Biochemist: The target is FlgN protein from Eubacteriales: MDVGTSKGLESFLAFLRETTERHRMAEADRAEAEAATQDLLHALELGDDKAPGRARLGLKIREVRRQRRTAKDIAEQTRPVVDWVEQNRTVIKGLERLLGDVRKQERRSEGRSYAPRTHILEDIRRDGEKEGQHEQL

The starting binder is a nanobody, numbered sequentially: QVQLVESGGGLVQPGGSLRLSCAASRSLSRFELMGWYRQAPGKERESVASHSSSGITDYADSVKGRFTISRDNAKNTVYLQMNSLKPEDTAVYYCTTEDVFSSDLSWGQGTQVTVSS

Structure prediction before any mutation:
Amino acid sequence: MDVGTSKGLESFLAFLRETTERHRMAEADRAEAEAATQDLLHALELGDDKAPGRARLGLKIREVRRQRRTAKDIAEQTRPVVDWVEQNRTVIKGLERLLGDVRKQERRSEGRSYAPRTHILEDIRRDGEKEGQHEQL
Amino acid sequence: QVQLVESGGGLVQPGGSLRLSCAASRSLSRFELMGWYRQAPGKERESVASHSSSGITDYADSVKGRFTISRDNAKNTVYLQMNSLKPEDTAVYYCTTEDVFSSDLSWGQGTQVTVSS
């Protein structure tokens, strides 16, 4: 259960991206359902009541209207997040930079508990006069 | 193209029940309906029941209250529960799919239902 320091921030940024995508998809779905409604109304006007598919035209219209309503509801539900994202891009970029900084620290901590540092230090010692870089920590 | 395979037909006495199944070869899109048509000898095929992707159902007046269409999305399968069967329900029953934008249907091979005293 214990998660890395970056996990909460990753989840928040993922939520923003995923919600923005859900909104975009909902807007596209609404537009598609609106176009489908017009096509179905034209089919209703054409008048061949005996065509096999016409027996279900009423159901088709009801289905498309239900899909439009669902898409509209999703778009409205996600709108506040999308509006915030568009108004706060500088904040989001700052959070993305923070995530990168936290991940760098996580990698450094993981390397200390993971790598056999004596072998690494021997390689750095042969480049020997470069060990001043090592003491930046 | 979708392949539709019906099963569950047979001979039954009046008042009996049957359950038809139809397995589709792929998941259907949100704009595709599943349903059942039937054709009795010498008659034109007619819509019996239909089920939209969002769960809207429709039934022929002659079967309302006796037949129930349902769907198992995990199995890509639609069912027709037929209760209180009558001799006039005798027909070949066809599973169908259709797109809401087209009047073209995909048809299964059909399964015979015979209701005989």
């Amino acid at each position: 259960m214990d998660v890395g320091t970056s996990k909460g921030l990753e989840s928040f940024l993922a939520f923003l991206r995923e919600t923005t995508e859900r909104h975009r998809m909902a807007e596209a779905d609404r537009a598609e359902a609106e176009a489908a409604t017009q096509d179905l109304l034209h089919a209703l006007e054409l008048g061949d009541d005996k065509a096999p598919g016409r027996a279900r035209l009423g159901l088709k219209i009801r289905e498309v209207r239900r899909q439009r309503r669902t898409a509209k509801d999703i778009a409205e539900q996600t709108r506040p997040v999308v509006d915030w994202v568009e108004q706060n891009r500088t904040v989001i970029k700052g959070l993305e930079r923070l995530l990168g900084d936290v991940r760098k620290q996580e990698r450094r901590s993981e390397g200390r508990s993971y790598a056999p540092r004596t072998h690494i230090l021997e390689d750095i010692r042969r480049d020997g006069e470069k060990e001043g870089q090592h003491e930046q920590l | 193209q979708v392949q539709l395979v019906e099963s569950g037909g047979g001979l039954v006495q009046p008042g009996g029940s049957l359950r038809l199944s139809c397995a589709a070869s792929r998941s259907l899109s949100r704009f595709e309906l599943m349903g059942w048509y039937r054709q009795a000898p010498g008659k034109e095929r007619e819509s019996v029941a239909s089920h939209s992707s969002s769960g809207i159902t429709d039934y022929a007046d002659s079967v309302k209250g006796r037949f129930t269409i349902s769907r198992d999305n995990a199995k890509n399968t639609v069912y027709l529960q037929m209760n209180s069967l009558k001799p006039e329900d005798t027909a070949v029953y066809y599973c169908t799919t259709e797109d809401v934008f087209s009047s073209d249907l995909s048809w299964g091979q059909g399964t015979q239902v015979t209701v005989s005293s």

Structural biologist: All structures and binding effects here are computed, not measured.

Biochemist: The first variant has leucine in place of the binder's Ile56, which rests against target Leu59, Arg62, Glu63 and Arg66 from CDR2, and tyrosine in place of CDR3's Ser103, which grazes target Gly53. Does that leave binding unchanged?

Structural biologist: No, predicted binding goes up, making this the incumbent, our best so far. Leu56 keeps the same partners, while Tyr103 reaches target Ala43. The ring may cover surface that serine cannot, though either edit could contribute.

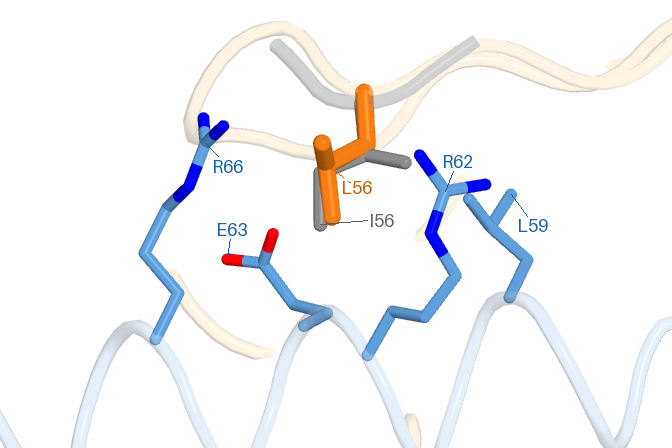
Leucine in place of Ile56 beside target Leu59, Arg62, Glu63 and Arg66, with the old side chain gray, the new orange and target residues blue. Each close-up shows one of several predicted models, with close polar atoms joined by dashes; the text goes by what most predictions agree on, which may be fewer bonds.

Biochemist: Is binding lower or higher with alanine in place of that Leu56 and glutamate in place of CDR3's Leu105, which touches target Pro52?

Structural biologist: Far lower, by prediction, so the incumbent stays. No reliable pose emerges, perhaps because both edits remove hydrophobic contact.

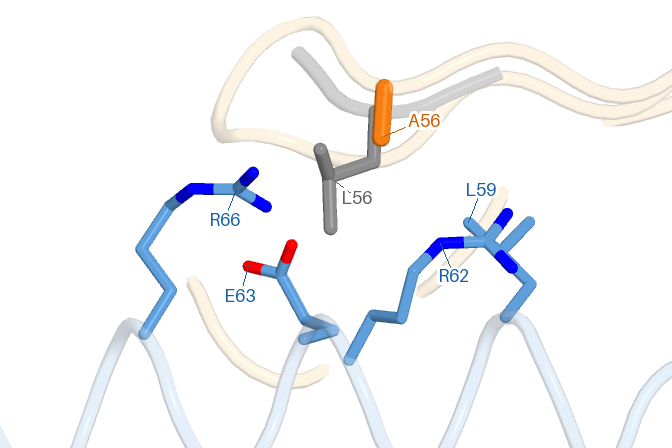
Alanine in place of Leu56, near target Leu59, Arg62, Glu63 and Arg66.

Biochemist: In CDR1, Arg30 salt-bridges target Asp29, and both it and Phe31 contact target Gln67. With serine in place of each, how well does the nanobody bind?

Structural biologist: Probably far less well, and we keep the incumbent. The placement is uncertain, but serines would supply neither the charge nor the aromatic surface.

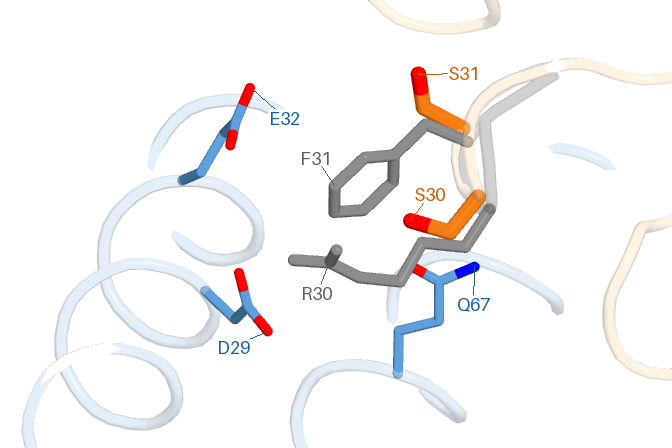
Serines in place of Arg30 and Phe31, laid onto the earlier pose near target Asp29, Glu32 and Gln67.

Biochemist: In CDR2, Ser50 lies against target Arg56, and Ser54 hydrogen-bonds to target Glu63 and Arg66. Do glycine in place of Ser50 and threonine in place of Ser54 leave binding unchanged?

Structural biologist: No, modelled binding rises, giving a new incumbent. Thr54 keeps those bonds and nestles against both partners, plausibly through its extra methyl. Gly50 only brushes target Arg56 and Leu59. The binder's Thr57 gains a backbone bond to target Arg62, while its Leu56 loses target Leu59.

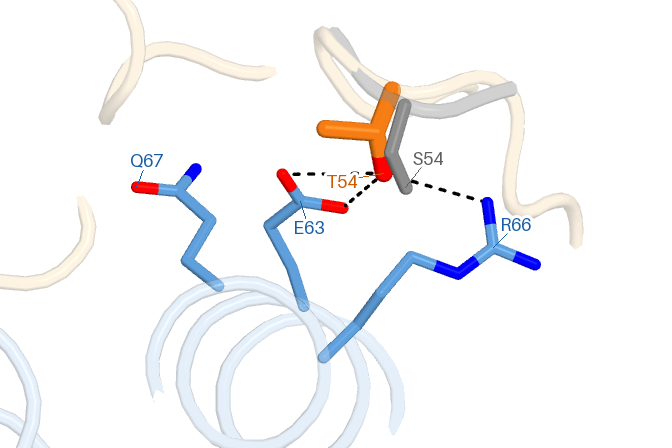
Threonine in place of Ser54, beside target Glu63, Arg66 and Gln67.

Biochemist: The binder's Phe31 now touches target Glu32, Val64 and Gln67, and Phe101 in CDR3 touches target Ala36. Is binding lower or higher with tyrosine in place of Phe31 and histidine in place of Phe101?

Structural biologist: Neither; the prediction is essentially the same, so the incumbent stands. Both rings keep their partners. Tyr31 adds a hydrogen bond to target Ala33's backbone, and His101 reaches target Glu32. Possibly the new polar contacts only repay the cost of shedding water.

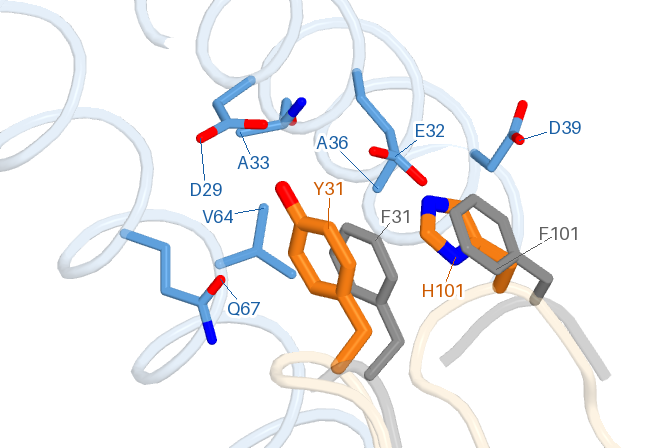
Tyrosine in place of Phe31 and histidine in place of Phe101, near target Glu32, Ala33, Ala36 and Gln67.

Biochemist: CDR2's Ser53 hydrogen-bonds to target Glu63, and the backbone of CDR3's Asp99 to target Lys60. With asparagine in place of Ser53 and tyrosine in place of Asp99, how well does it bind?

Structural biologist: Probably better, and this becomes the incumbent. Asn53 merely skims target Glu63 and Gln67, and Tyr99 keeps the backbone bond, so local contacts don't explain it. CDR1 may sit better: Arg30 gains a bond to target Asp29's backbone, and Phe31 reaches target Ala33 and Ala36.

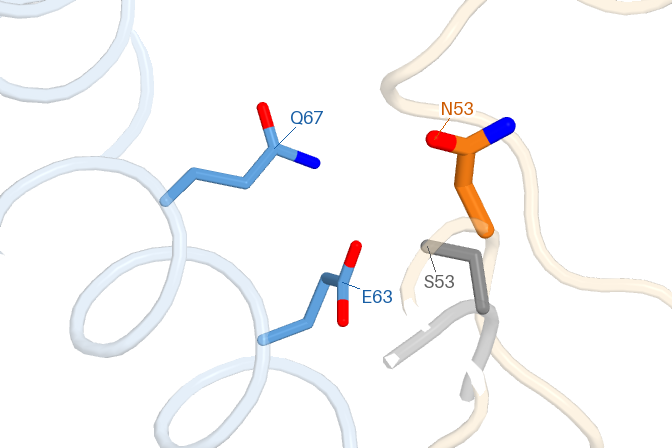
Asparagine in place of Ser53, near target Glu63 and Gln67.

Biochemist: Next come lysine in place of Gly50, which brushes target Arg56 and Leu59, and phenylalanine in place of Leu56, which meets target Arg62, Glu63 and Arg66. Is binding unchanged?

Structural biologist: No, predicted binding falls sharply, with no dependable pose, and the incumbent holds. Lysine would bring positive charge near target Arg56, and the ring may crowd the helix.

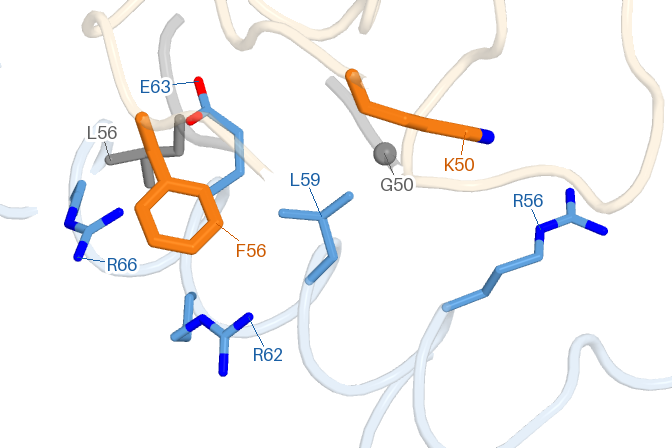
Lysine in place of Gly50 and phenylalanine in place of Leu56, near target Arg56, Leu59 and Arg62.

Biochemist: From those same contacts, is binding lower or higher with the original residues back, serine in place of Gly50 and isoleucine in place of Leu56?

Structural biologist: Much lower in the model, so neither is kept. Ser50 hydrogen-bonds to target Arg56 and Ile56 touches target Leu59, but CDR1 loses its recent gains. These contacts hardly explain so large a drop; the pair may affect how the whole nanobody sits.

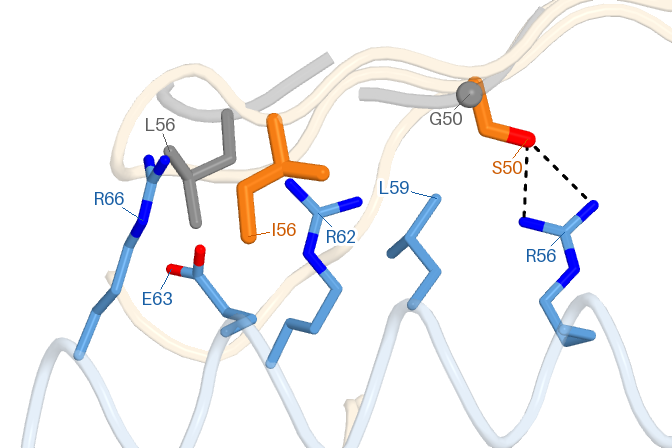
Serine in place of Gly50 and isoleucine in place of Leu56, near target Arg56, Leu59 and Arg62.

Biochemist: At those sites again, how well does it bind with arginine in place of Gly50 and valine in place of Leu56?

Structural biologist: Probably far worse than the incumbent, which stays. There is no trustworthy pose. Arginine could crowd and repel target Arg56, while valine has less reach than leucine.

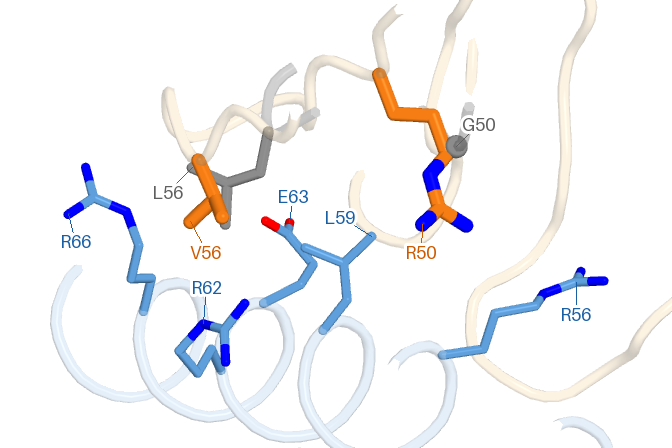
Arginine in place of Gly50 and valine in place of Leu56, near target Arg56, Leu59 and Arg62.

Biochemist: The binder's Tyr103 now covers target Ala43, Leu44, Gly53 and Arg54, and Leu105 touches target Pro52. Do serine in place of Tyr103 and glutamate in place of Leu105 leave binding unchanged?

Structural biologist: No, computed binding goes down, and both are dropped. Ser103 finds no lasting partner, Glu105 just grazes target Pro52 and Gly53, and CDR1 again loses contacts. This largely nonpolar patch seems to prefer hydrophobic cover.

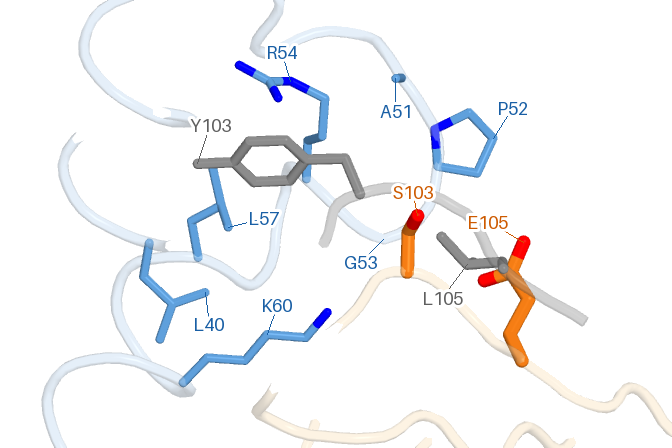
Serine in place of Tyr103 and glutamate in place of Leu105, near target Pro52, Gly53 and Arg54.

Biochemist: CDR1's Leu33 lies against target Arg56, Leu59 and Lys60, and CDR3's Glu98 salt-bridges that arginine and lysine. Is binding lower or higher with glutamine in place of Leu33 and tryptophan in place of Glu98?

Structural biologist: The prediction is far lower, with no convincing pose, so the incumbent remains. Tryptophan cannot balance those positive charges, and glutamine probably suits the neighboring hydrocarbon less well.

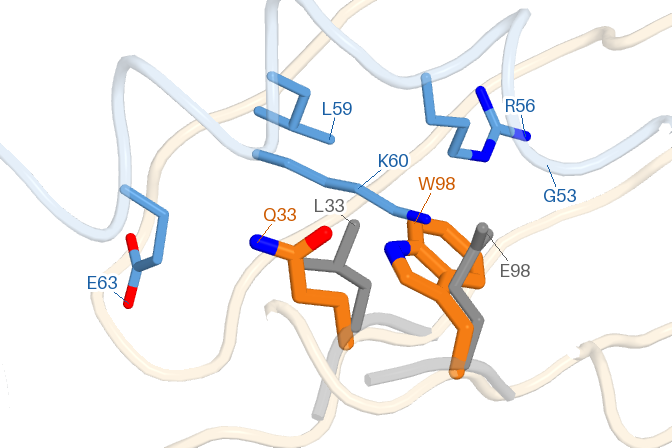
Glutamine in place of Leu33 and tryptophan in place of Glu98, laid onto the earlier pose near target Arg56, Leu59 and Lys60.

Biochemist: How well does it bind with tyrosine in place of that same Leu33 and methionine in place of Tyr99, whose backbone bonds to target Lys60?

Structural biologist: Probably much less well, and we discard both. The pose is unresolved. Methionine could still offer the backbone bond, so I suspect a poor fit for the ring at 33, though nothing isolates it.

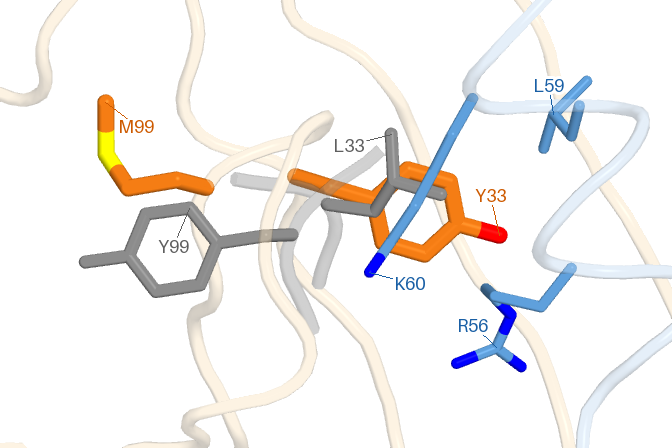
Tyrosine in place of Leu33 and methionine in place of Tyr99, near target Arg56, Leu59 and Lys60.

Biochemist: Take histidine in place of Gly50, beside target Arg56 and Leu59, and glutamate in place of CDR2's Ser52, which hydrogen-bonds to target Glu63. Is binding unchanged?

Structural biologist: No, expected binding drops steeply, without a credible pose, and the incumbent stays. Glutamate would face a like charge, and histidine may lack room.

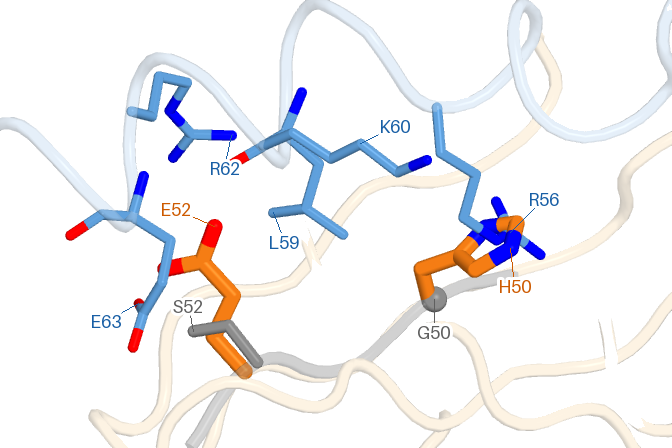
Histidine in place of Gly50 and glutamate in place of Ser52, laid onto the earlier pose near target Arg56, Leu59 and Glu63.

Biochemist: The binder's Phe101 touches target Ala36 and Asp39. Is binding lower or higher with tyrosine in place of Phe101 and arginine in place of Tyr103, on the patch around target Ala43?

Structural biologist: Lower, as modelled, so neither carries forward. Tyr101 keeps both partners. Arg103 retains only target Gly53 and sits near the like charge of target Arg54, making it the likelier cause. CDR1 also sheds contacts.

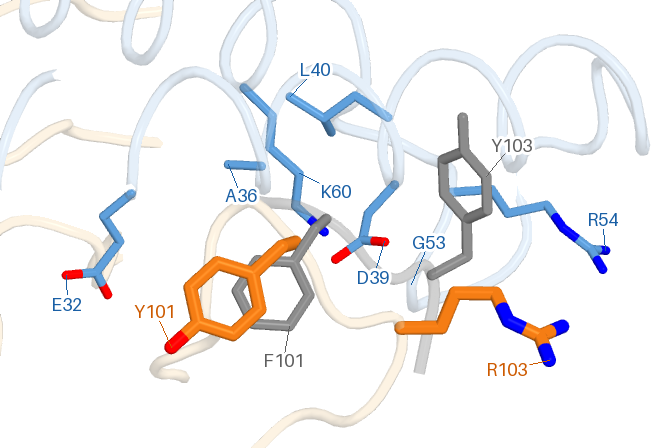
Tyrosine in place of Phe101 and arginine in place of Tyr103, near target Ala36, Asp39, Gly53 and Arg54.

Biochemist: The binder's Thr54 bonds to target Glu63 and Arg66, which Leu56 also touches. With glycine in place of Thr54 and arginine in place of Leu56, how well does it bind?

Structural biologist: Probably far less well, leaving the incumbent in place. Gly54 loses the hydrogen bonds, and the new arginine meets target Arg62, where repulsion is likely. CDR3 gains contacts, but the binder's Arg30 loses its salt bridge to target Glu32.

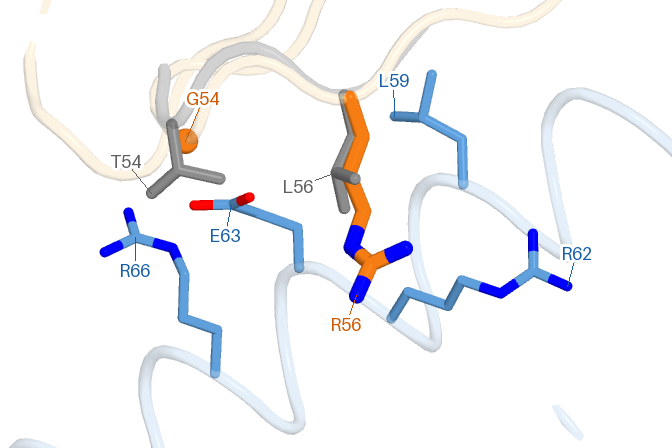
Glycine in place of Thr54 and arginine in place of Leu56, with the old binder laid onto the new pose near target Arg62, Glu63 and Arg66.

Biochemist: Do aspartate in place of Gly50, beside target Arg56, and tryptophan in place of Glu98, which bridges target Arg56 and Lys60, leave binding unchanged?

Structural biologist: No, predicted binding plunges, no pose is well supported, and both are set aside. An acid at 50 apparently cannot stand in for the lost salt bridges, and may itself be cramped.

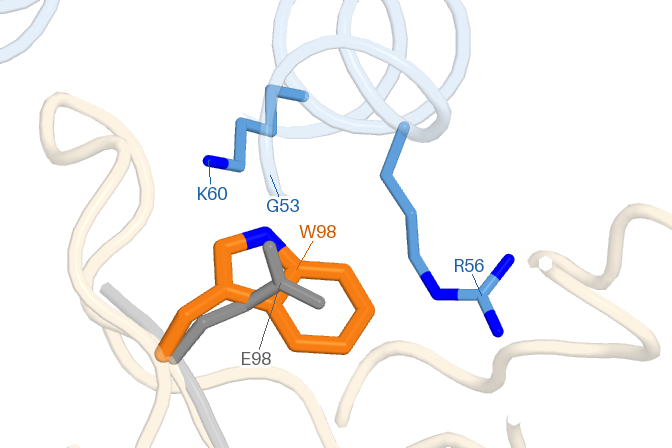
Tryptophan in place of Glu98, laid onto the earlier pose near target Gly53, Arg56 and Lys60.

Biochemist: Is binding lower or higher with arginine in place of Leu56, against target Arg62, Glu63 and Arg66, and leucine in place of Tyr103, on the Ala43 patch of the target?

Structural biologist: Far lower by prediction, so the incumbent stays. The arginine salt-bridges target Glu63 but still neighbors target Arg62, and the binder's Arg30 again loses contacts. Leu103 only skims target Leu40, Pro52, Leu57 and Lys60, suggesting that hydrophobicity alone cannot replace the ring.

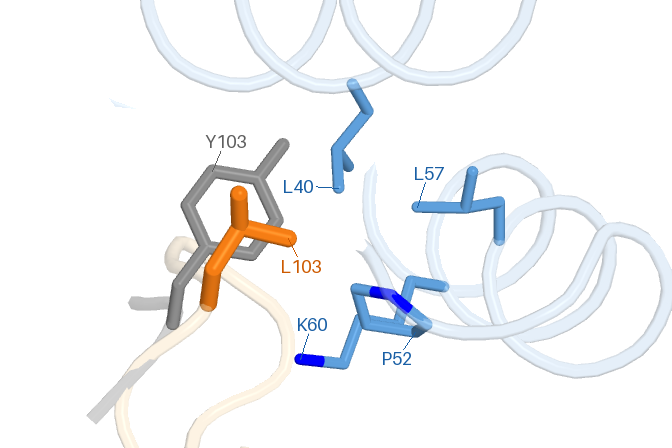
Leucine in place of Tyr103, with the old binder laid onto the new pose near target Leu40, Pro52, Leu57 and Lys60.

Biochemist: Which design is best overall?

Structural biologist: The incumbent, carrying Gly50, Asn53, Thr54, Leu56, Tyr99 and Tyr103. It is predicted to bind far better than the start, with moderate confidence in its interface: QVQLVESGGGLVQPGGSLRLSCAASRSLSRFELMGWYRQAPGKERESVAGHSNTGLTDYADSVKGRFTISRDNAKNTVYLQMNSLKPEDTAVYYCTTEYVFSYDLSWGQGTQVTVSS

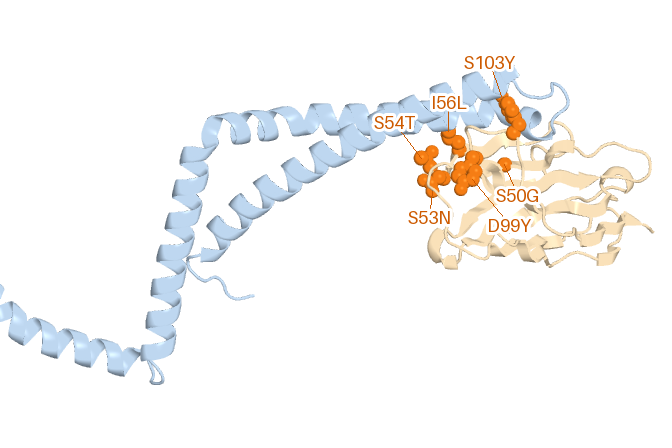
The final complex, with the target pale blue, the binder pale orange and side chains differing from the start as orange spheres.

Biochemist: What does this target want from a binder?

Structural biologist: Edits came in pairs, so individual preferences are inferences. Along the target helix from Arg56 to Gln67, the predictions favor an acid at binder position 98 for target Arg56 and Lys60, leucines at 33 and 56, and small hydroxyl residues at 52 and 54 for target Glu63, with glycine leaving room at 50.

On the flanks they favor the binder's Arg30 against target Asp29 and Glu32, rings at 31 and 101, tyrosine at 103 by target Ala43, and leucine at 105 on target Pro52. They disfavor bulk at 50, an acid at 52, positive charge at 56 or 103, and giving up Glu98's salt bridges.